Side-chain edits to a minibinder for the cyclin-dependent kinases regulatory subunit

The binder covers a patch of beta sheet and the adjoining loops on its target, the eukaryotic cyclin-dependent kinases regulatory subunit. The strands present tyrosines, aliphatic side chains, a histidine and an arginine, while the loops mix acidic, aromatic and hydrophobic residues.

Target sequence: MSVKDIYYSDKYYDDEYEYRHVVLPKDIAKLVPKTHLMTENEWRAIGVQQSRGWVHYMVHQPEPHILLFRRPITKT

The starting binder, 90 residues long: GKLSATIEVDAKGKSPNEVAKEVIKKLEEIKSKVESPEVRERLQRFIGLILFYAALGGKLDEALKMFSKYLTAILRRVGKDKYIVTLKEN

Predicted structure:
């Protein structure tokens, strides 16, 4: 029920992006907007803590409490 | 010039991760030939969804059902462990 109950997956990759998903507990999932993909400020505000550059890129409608993130693979 | 592509996937003796990697490799090849940024982005999101389902222990057919009206993915089971994925622009 708290921020410490947020689950962060290991990363997975294709040629261009690294990906991760984040599973929200029920009380935090209620704060996820239904109308748009979250900005960095928005997903930080609901308690998700991860490094910069992650993009909430898609809504998984059957399980909206699971946030799908990606960011470009850093070449340096 | 409309996208029309077919991917054949043989899942026999393969883990969900192995099947997903094969499908993604073929989708990357298709993506490299697509000129529309919108279609490339939809293919990229589809790749991300396949990776997500593979990370969960893989339900590839559920991932294929999530396409928008601009890119139709038709999964056909050809045999017990074989699939054909047809991708078309609408």
């Amino acid at each position: 029920m708290s921020v410490k109950d947020i689950y962060y997956s290991d990363k997975y990759y294709d040629d261009e992006y690294e990906y991760r998903h984040v599973v929200l507990p029920k009380d935090i999932a209620k704060l996820v907007p239904k109308t748009h993909l979250m900005t960095e400020n928005e997903w930080r505000a609901i308690g998700v803590q991860q490094s910069r550059g992650w993009v909430h890129y898609m809504v998984h409608q059957p399980e909206p409490h699971i946030l799908l993130f990606r960011r470009p693979i850093t070449k340096t | 010039g409309k996208l029309s592509a077919t991917i054949e996937v043989d899942a026999k003796g393969k883990s969900p991760n192995e099947v997903a990697k094969e499908v993604i490799k073929k989708l990357e090849e298709i993506k490299s030939k697509v000129e529309s940024p919108e279609v490339r982005e939809r293919l990229q999101r589809f790749i991300g969804l396949i990776l997500f389902y593979a990370a969960l222990g893989g339900k590839l057919d559920e991932a294929l059902k999530m396409f928008s009206k601009y890119l139709t993915a038709i999964l056909r089971r050809v045999g017990k462990d074989k699939y054909i994925v047809t991708l078309k622009e609408n």

Nothing here is measured: the structures and all effects on binding are a model's predictions.

The binder meets the target mostly through its second helix, with part of its first helix alongside. Each variant makes one edit to the reference, the best design so far, which at first is the starting binder.

1. Q: Is Y to I at position 53 an improvement over the reference? A: No, it is predicted to be a large step backward. Y53, on the binder's second helix, lies against target H60 and hydrogen-bonds to it. With isoleucine, the binder cannot be placed reliably. Losing the ring and hydroxyl is a plausible cause, though there are no dependable new contacts to examine.

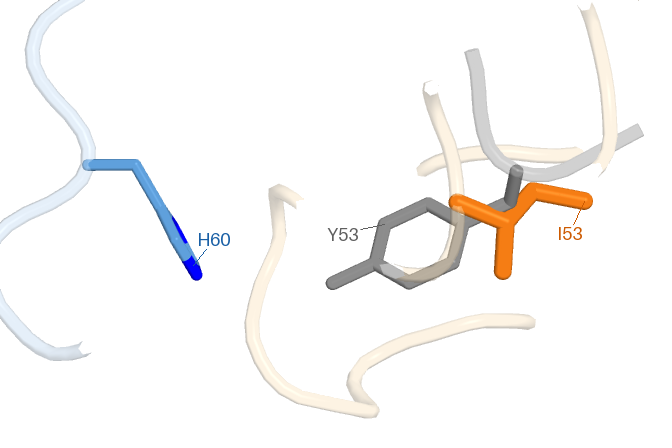
Y to I at position 53, with the old side chain in gray, the new one in orange and target H60 in blue. Each close-up shows one of several predicted models, with close polar atoms joined by dashes; the text counts only contacts that most of the models share.

2. Q: Does F to W at position 52 sacrifice binding strength? A: Yes, much of the predicted strength is lost. Binder F52 nestles among target H21, H60, I66 and L68. The larger tryptophan may fit poorly there, but this variant's position on the target is too uncertain to tell.

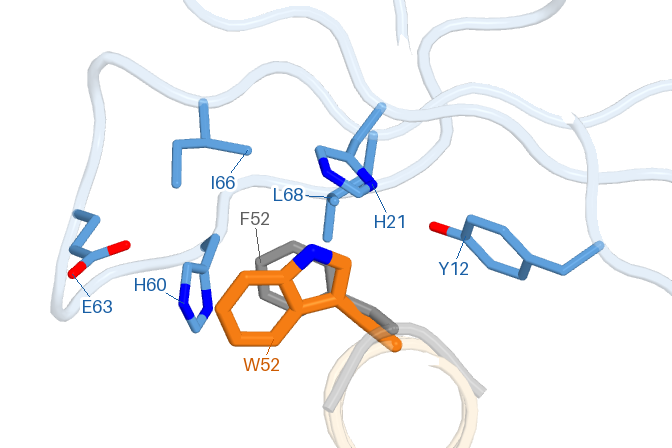
F to W at position 52, among target Y12, H21, H60, E63, I66 and L68.

3. Q: E to K at position 28: keep or toss? A: Keep; predicted binding improves. On the binder's first helix, E28 holds a negative charge near target D14 and D15. Lysine instead rests against D14 and forms salt bridges with D14, D15 and E16, probably turning repulsion into attraction. K28 joins the reference.

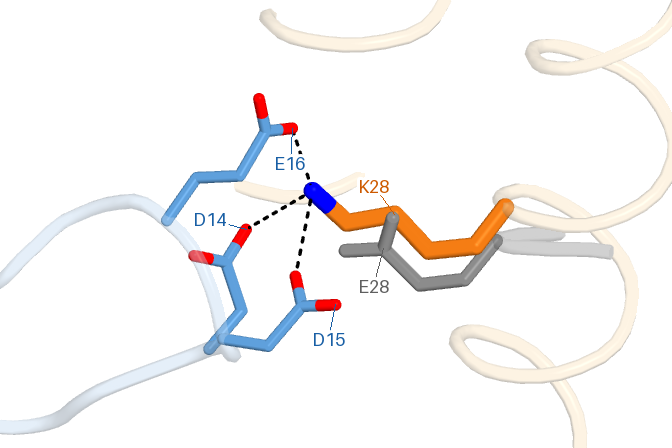
E to K at position 28, beside target D14, D15 and E16.

4. Q: Does G to R at position 58 improve on the reference? A: Yes, it is a computed improvement. The glycine, in a binder loop, has no lasting contact with the target, whereas arginine makes a salt bridge with target E63. Binder L49 also replaces F52 against target H60. The charge pair may help, as may simply having a sizeable side chain here. R58 is carried forward.

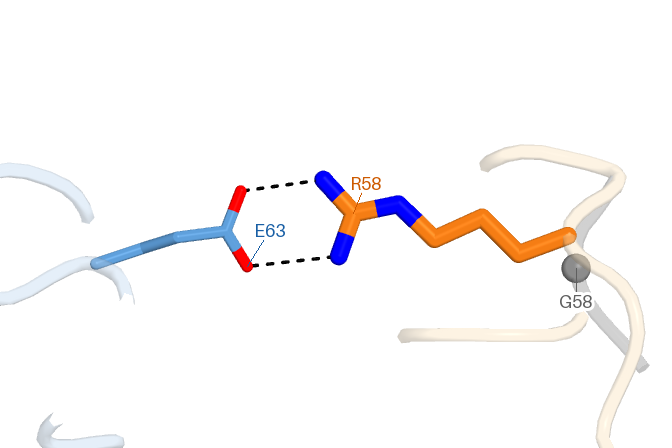
G to R at position 58, with target E63.

5. Q: Does L to P at position 51 cost binding strength? A: Yes, the modelled loss is large. Both residues touch target Y12 and Y19, but with proline the binder shifts. Its K28 loses packing with target D14 and the bridge to D15, and its K31 loses the bridge to target E16. Proline lacks a backbone amide hydrogen and likely distorts the second helix.

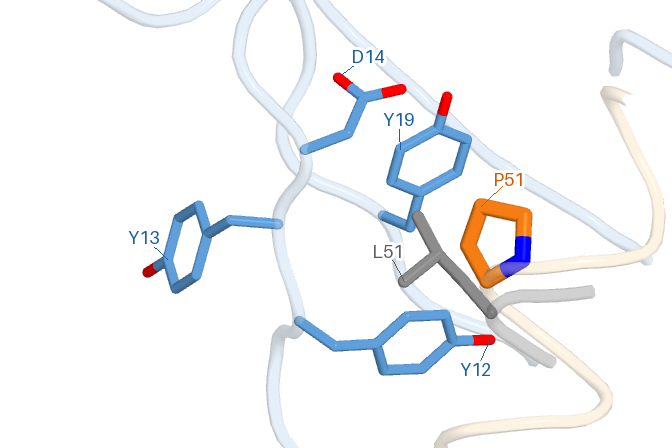
L to P at position 51, near target Y12, Y13, D14 and Y19.

6. Q: R to W at position 45: keep or toss? A: Toss; predicted binding worsens. Binder R45 hydrogen-bonds to the backbone of target Y57 and lies along Y57 and M58. Tryptophan keeps the bond and the M58 contact but not the Y57 packing. Binder L49 also leaves target M58, while binder F52 regains target H60. The rigid ring may unsettle neighbouring packing.

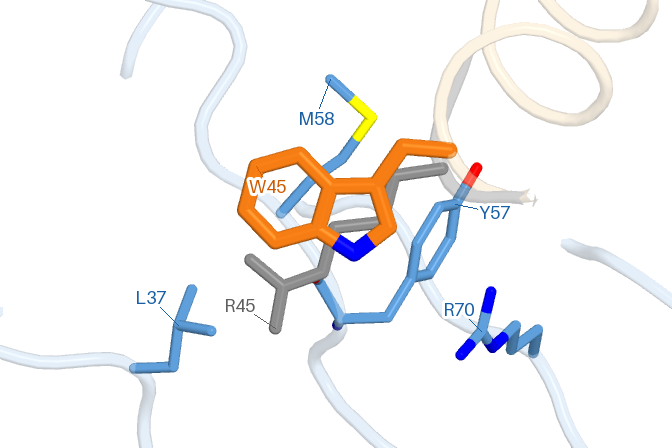
R to W at position 45, with target L37, Y57, M58 and R70.

7. Q: Is I to H at position 47 an improvement? A: No, it is a predicted step backward. Binder I47 rests on target D14, and histidine hydrogen-bonds to it instead. Binder K28 moves against target D15 and loses its bridges to D14 and E16. The new bond apparently does not repay that loss.

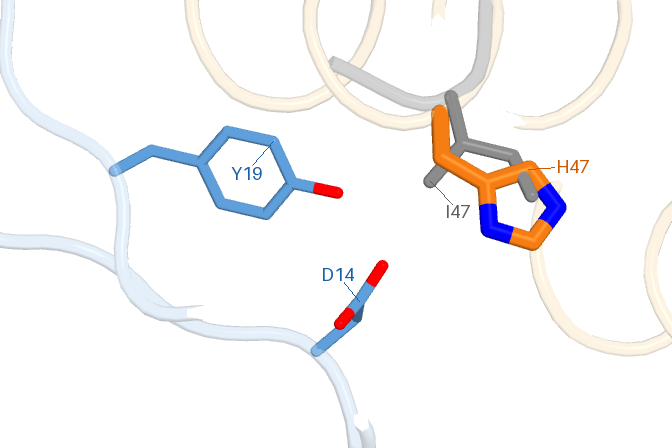
I to H at position 47, beside target D14 and Y19.

8. Q: With K28 and R58 now in the binder, does F to W at position 52 sacrifice strength? A: Yes, computed strength falls. Tryptophan keeps phenylalanine's contacts with target H21, I66 and L68, adds Y12 and H60, and hydrogen-bonds to H21, while binder L49 loses target H60. These contacts do not clearly explain the decline, but both backgrounds suggest that the smaller ring fits better.

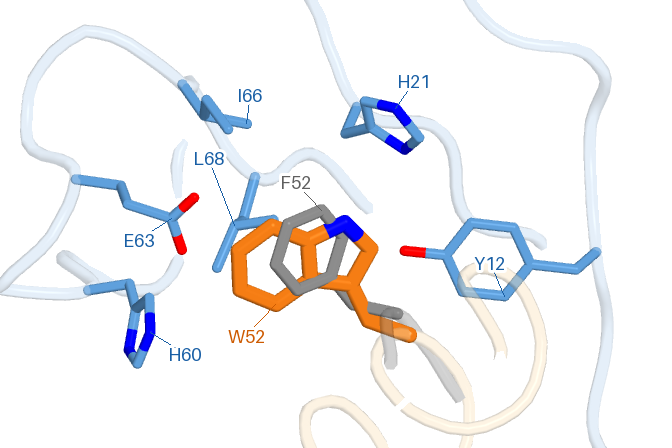
F to W at position 52, surrounded by target Y12, H21, H60, E63, I66 and L68.

9. Q: L to H at position 56: keep or toss? A: Toss; binding is expected to weaken. Binder L56 only grazes target H21, while histidine sits against it and makes a hydrogen bond. The contacts alone give no reason for a loss; perhaps stripping water from a polar ring costs more than the bond returns.

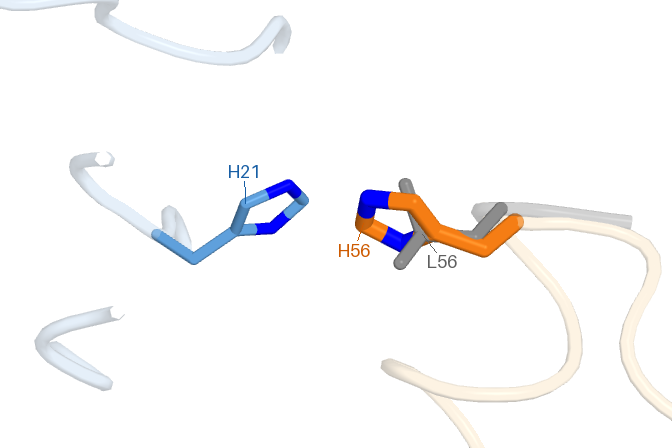
L to H at position 56, next to target H21.

10. Q: Is G to I at position 48 better than the reference? A: No, it is predicted to be far worse. Binder G48 makes only faint contact with target Y19 and Y57. Isoleucine presses on both, and binder F52 gains target H60, but binder K28 loses its hold on target D14 and E16. Glycine probably allows a close approach that a bulky side chain obstructs.

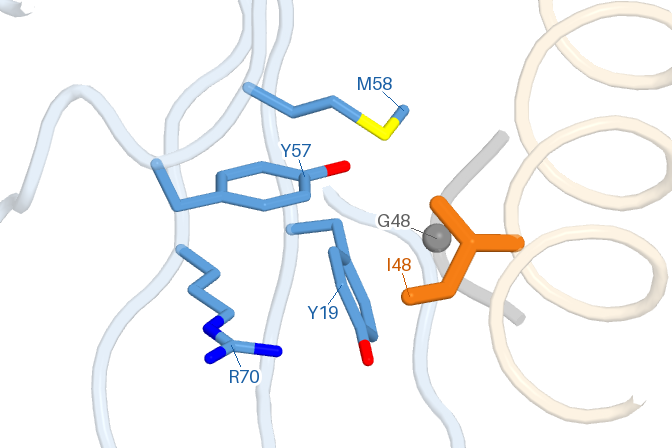
G to I at position 48, with target Y19, Y57, M58 and R70.

11. Q: Does R to Q at position 45 sacrifice binding strength? A: No, predicted strength is roughly preserved. Glutamine gives up packing against target Y57 but retains the hydrogen bond to its backbone and the contact with M58. A positive charge therefore seems unnecessary here. With no clear gain, the reference keeps R45.

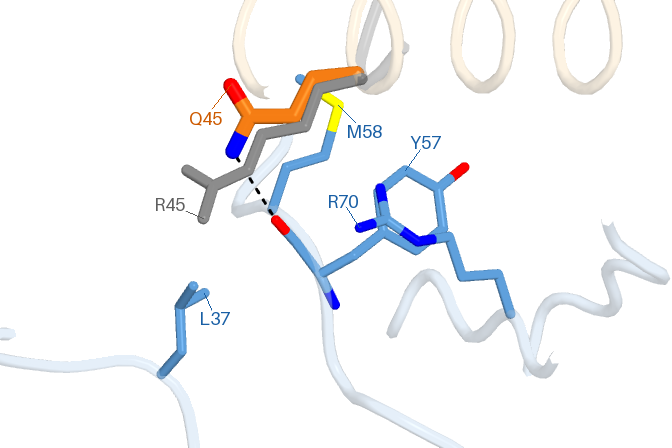
R to Q at position 45, near target L37, Y57, M58 and R70.

12. Q: I to W at position 47: keep or toss? A: Toss; modelled binding worsens sharply. Where isoleucine sits against target D14, tryptophan merely brushes D14, E16 and Y19. New hydrogen bonds link binder Q44 to target E16, and binder Y70 to target H60 and the Q61 backbone. Yet, as with histidine here, binder K28 loses its bridges to target D14 and E16, which may matter more.

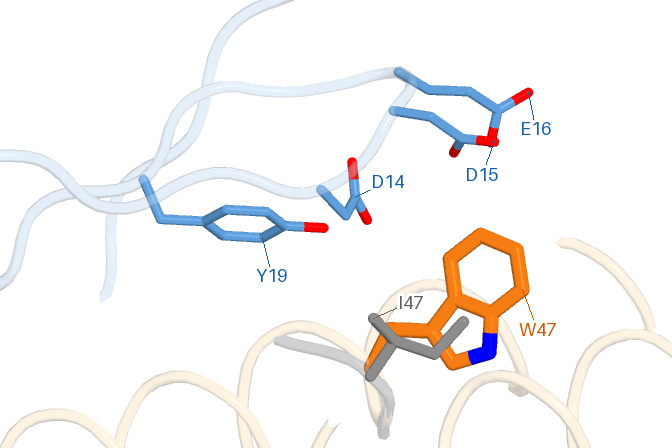
I to W at position 47, with target D14, D15, E16 and Y19.

13. Q: Is R to A at position 58 an improvement? A: No, it is a computed step backward. The salt bridge to target E63 disappears, and binder F52 replaces L49 against target H60. This reverses the changes that arginine brought, suggesting that alanine, like glycine, offers this loop too little.

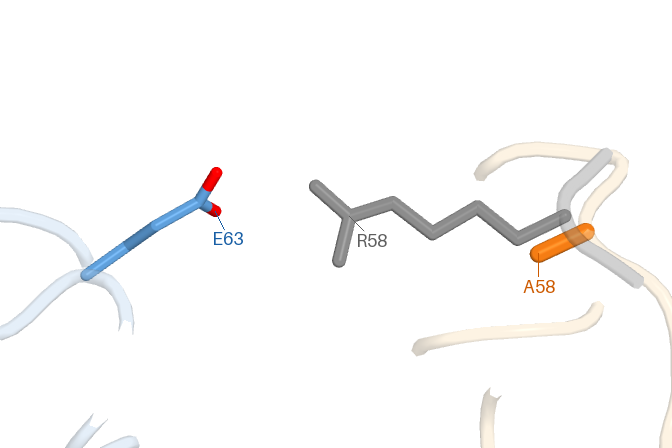
R to A at position 58, with target E63.

14. Q: Does R to A at position 42 give up binding strength? A: No, predicted strength improves. Neither residue makes a persistent contact with the target, so contacts do not explain the gain. Alanine may favor the shape of the second helix, but that is conjecture. A42 enters the reference.

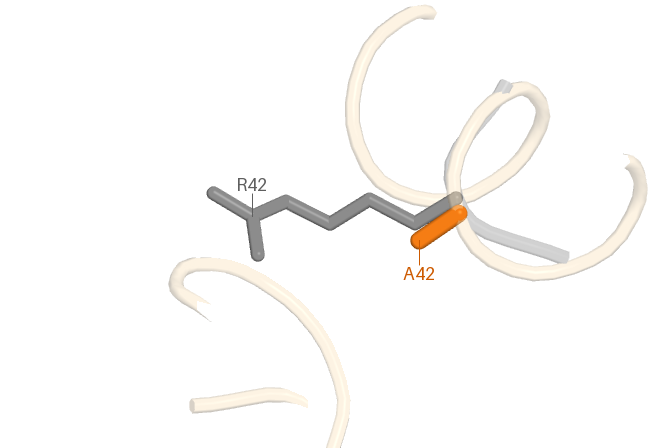
R to A at position 42, with no target residue near enough to draw.

15. Q: R to V at position 58: keep or toss? A: Either; predicted binding is about the same. Valine loses the bridge to target E63, and binder L56 eases away from target H21. The bridge thus looks dispensable, at least with A42 present. Valine might support the loop better than glycine or alanine, though the contacts do not show this. R58 stays.

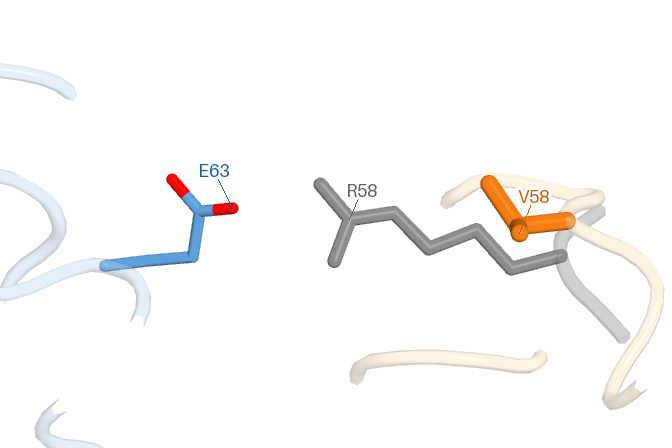
R to V at position 58, near target E63.

16. Q: Does G to R at position 48 improve on the reference? A: No, the prediction is a large step backward. In place of glycine's light touch on target Y19 and Y57, arginine lies against Y57 and M58 and brings its positive charge near target R70. The binder shifts: its F52 and M66 meet target H60, and its K28 parts from target D14 and E16. Bulk again seems responsible, perhaps compounded by repulsion.

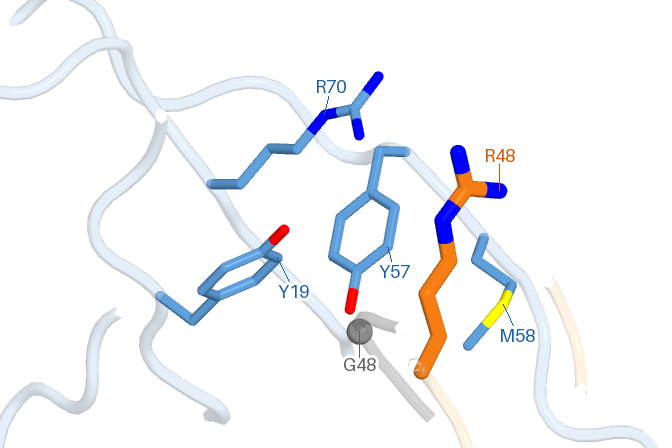
G to R at position 48, among target Y19, Y57, M58 and R70.

17. Q: Does R to L at position 45 sacrifice binding strength? A: Yes, predicted strength drops steeply. Leucine still touches target Y57 and M58, but its side chain cannot hydrogen-bond to the Y57 backbone. New contacts from binder F52 and M66 around target H60 do not compensate. Since glutamine and tryptophan keep the bond and suffer less or not at all, its loss is the likely cause.

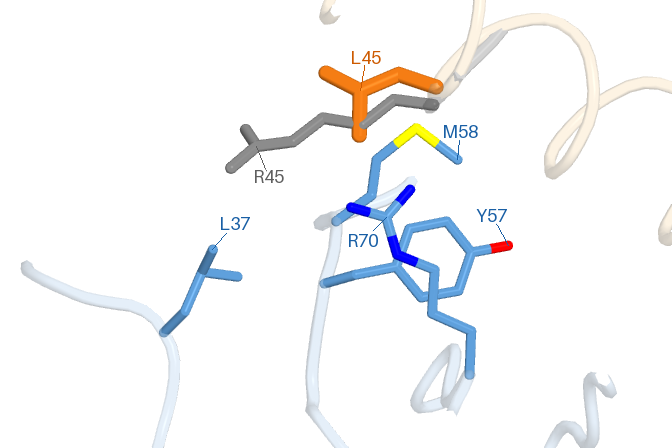
R to L at position 45, beside target L37, Y57, M58 and R70.

The best design carries E to K at position 28, R to A at position 42 and G to R at position 58. It has a confidently modelled interface and is predicted to bind far better than the start.

Its sequence: GKLSATIEVDAKGKSPNEVAKEVIKKLKEIKSKVESPEVREALQRFIGLILFYAALGRKLDEALKMFSKYLTAILRRVGKDKYIVTLKEN

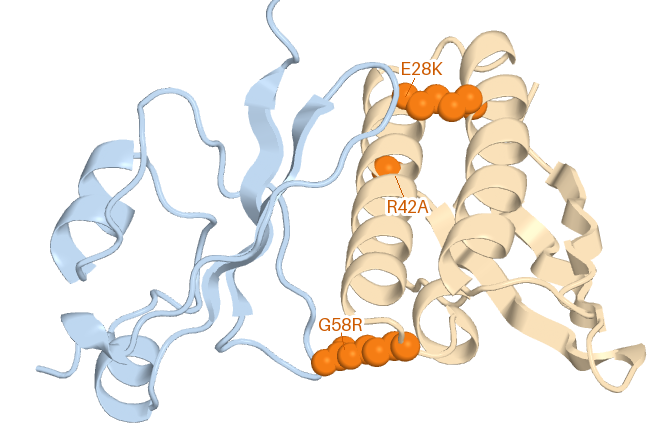
The whole final complex, with the target in pale blue, the binder in pale orange and the side chains that differ from the start as orange spheres.

What, then, does this target want? The predictions favor a helix lying close to the sheet, with glycine at binder position 48, L51 on target Y12 and Y19, F52 on target H21, I66 and L68, and Y53 bonded to target H60. At the target's acidic loop, D14 to E16, they favor positive charge from binder K28, alongside K31 and the compact I47. Binder Q44, bonded to target D14 and Y19, and binder E41, paired with target R70, also belong to the interface, though no variant edits them.

Binder position 45 does best with a flexible hydrogen-bond donor, arginine or glutamine, for the target's Y57 backbone. Position 58 accepts arginine or valine, and alanine is preferred over arginine at 42. The predictions disfavor a negative charge at 28, leucine or tryptophan at 45, rings at 47, bulk at 48, proline at 51, tryptophan at 52, isoleucine at 53 and histidine at 56. Several of those edits add contacts, so judge each new contact against what the rest of the interface gives up.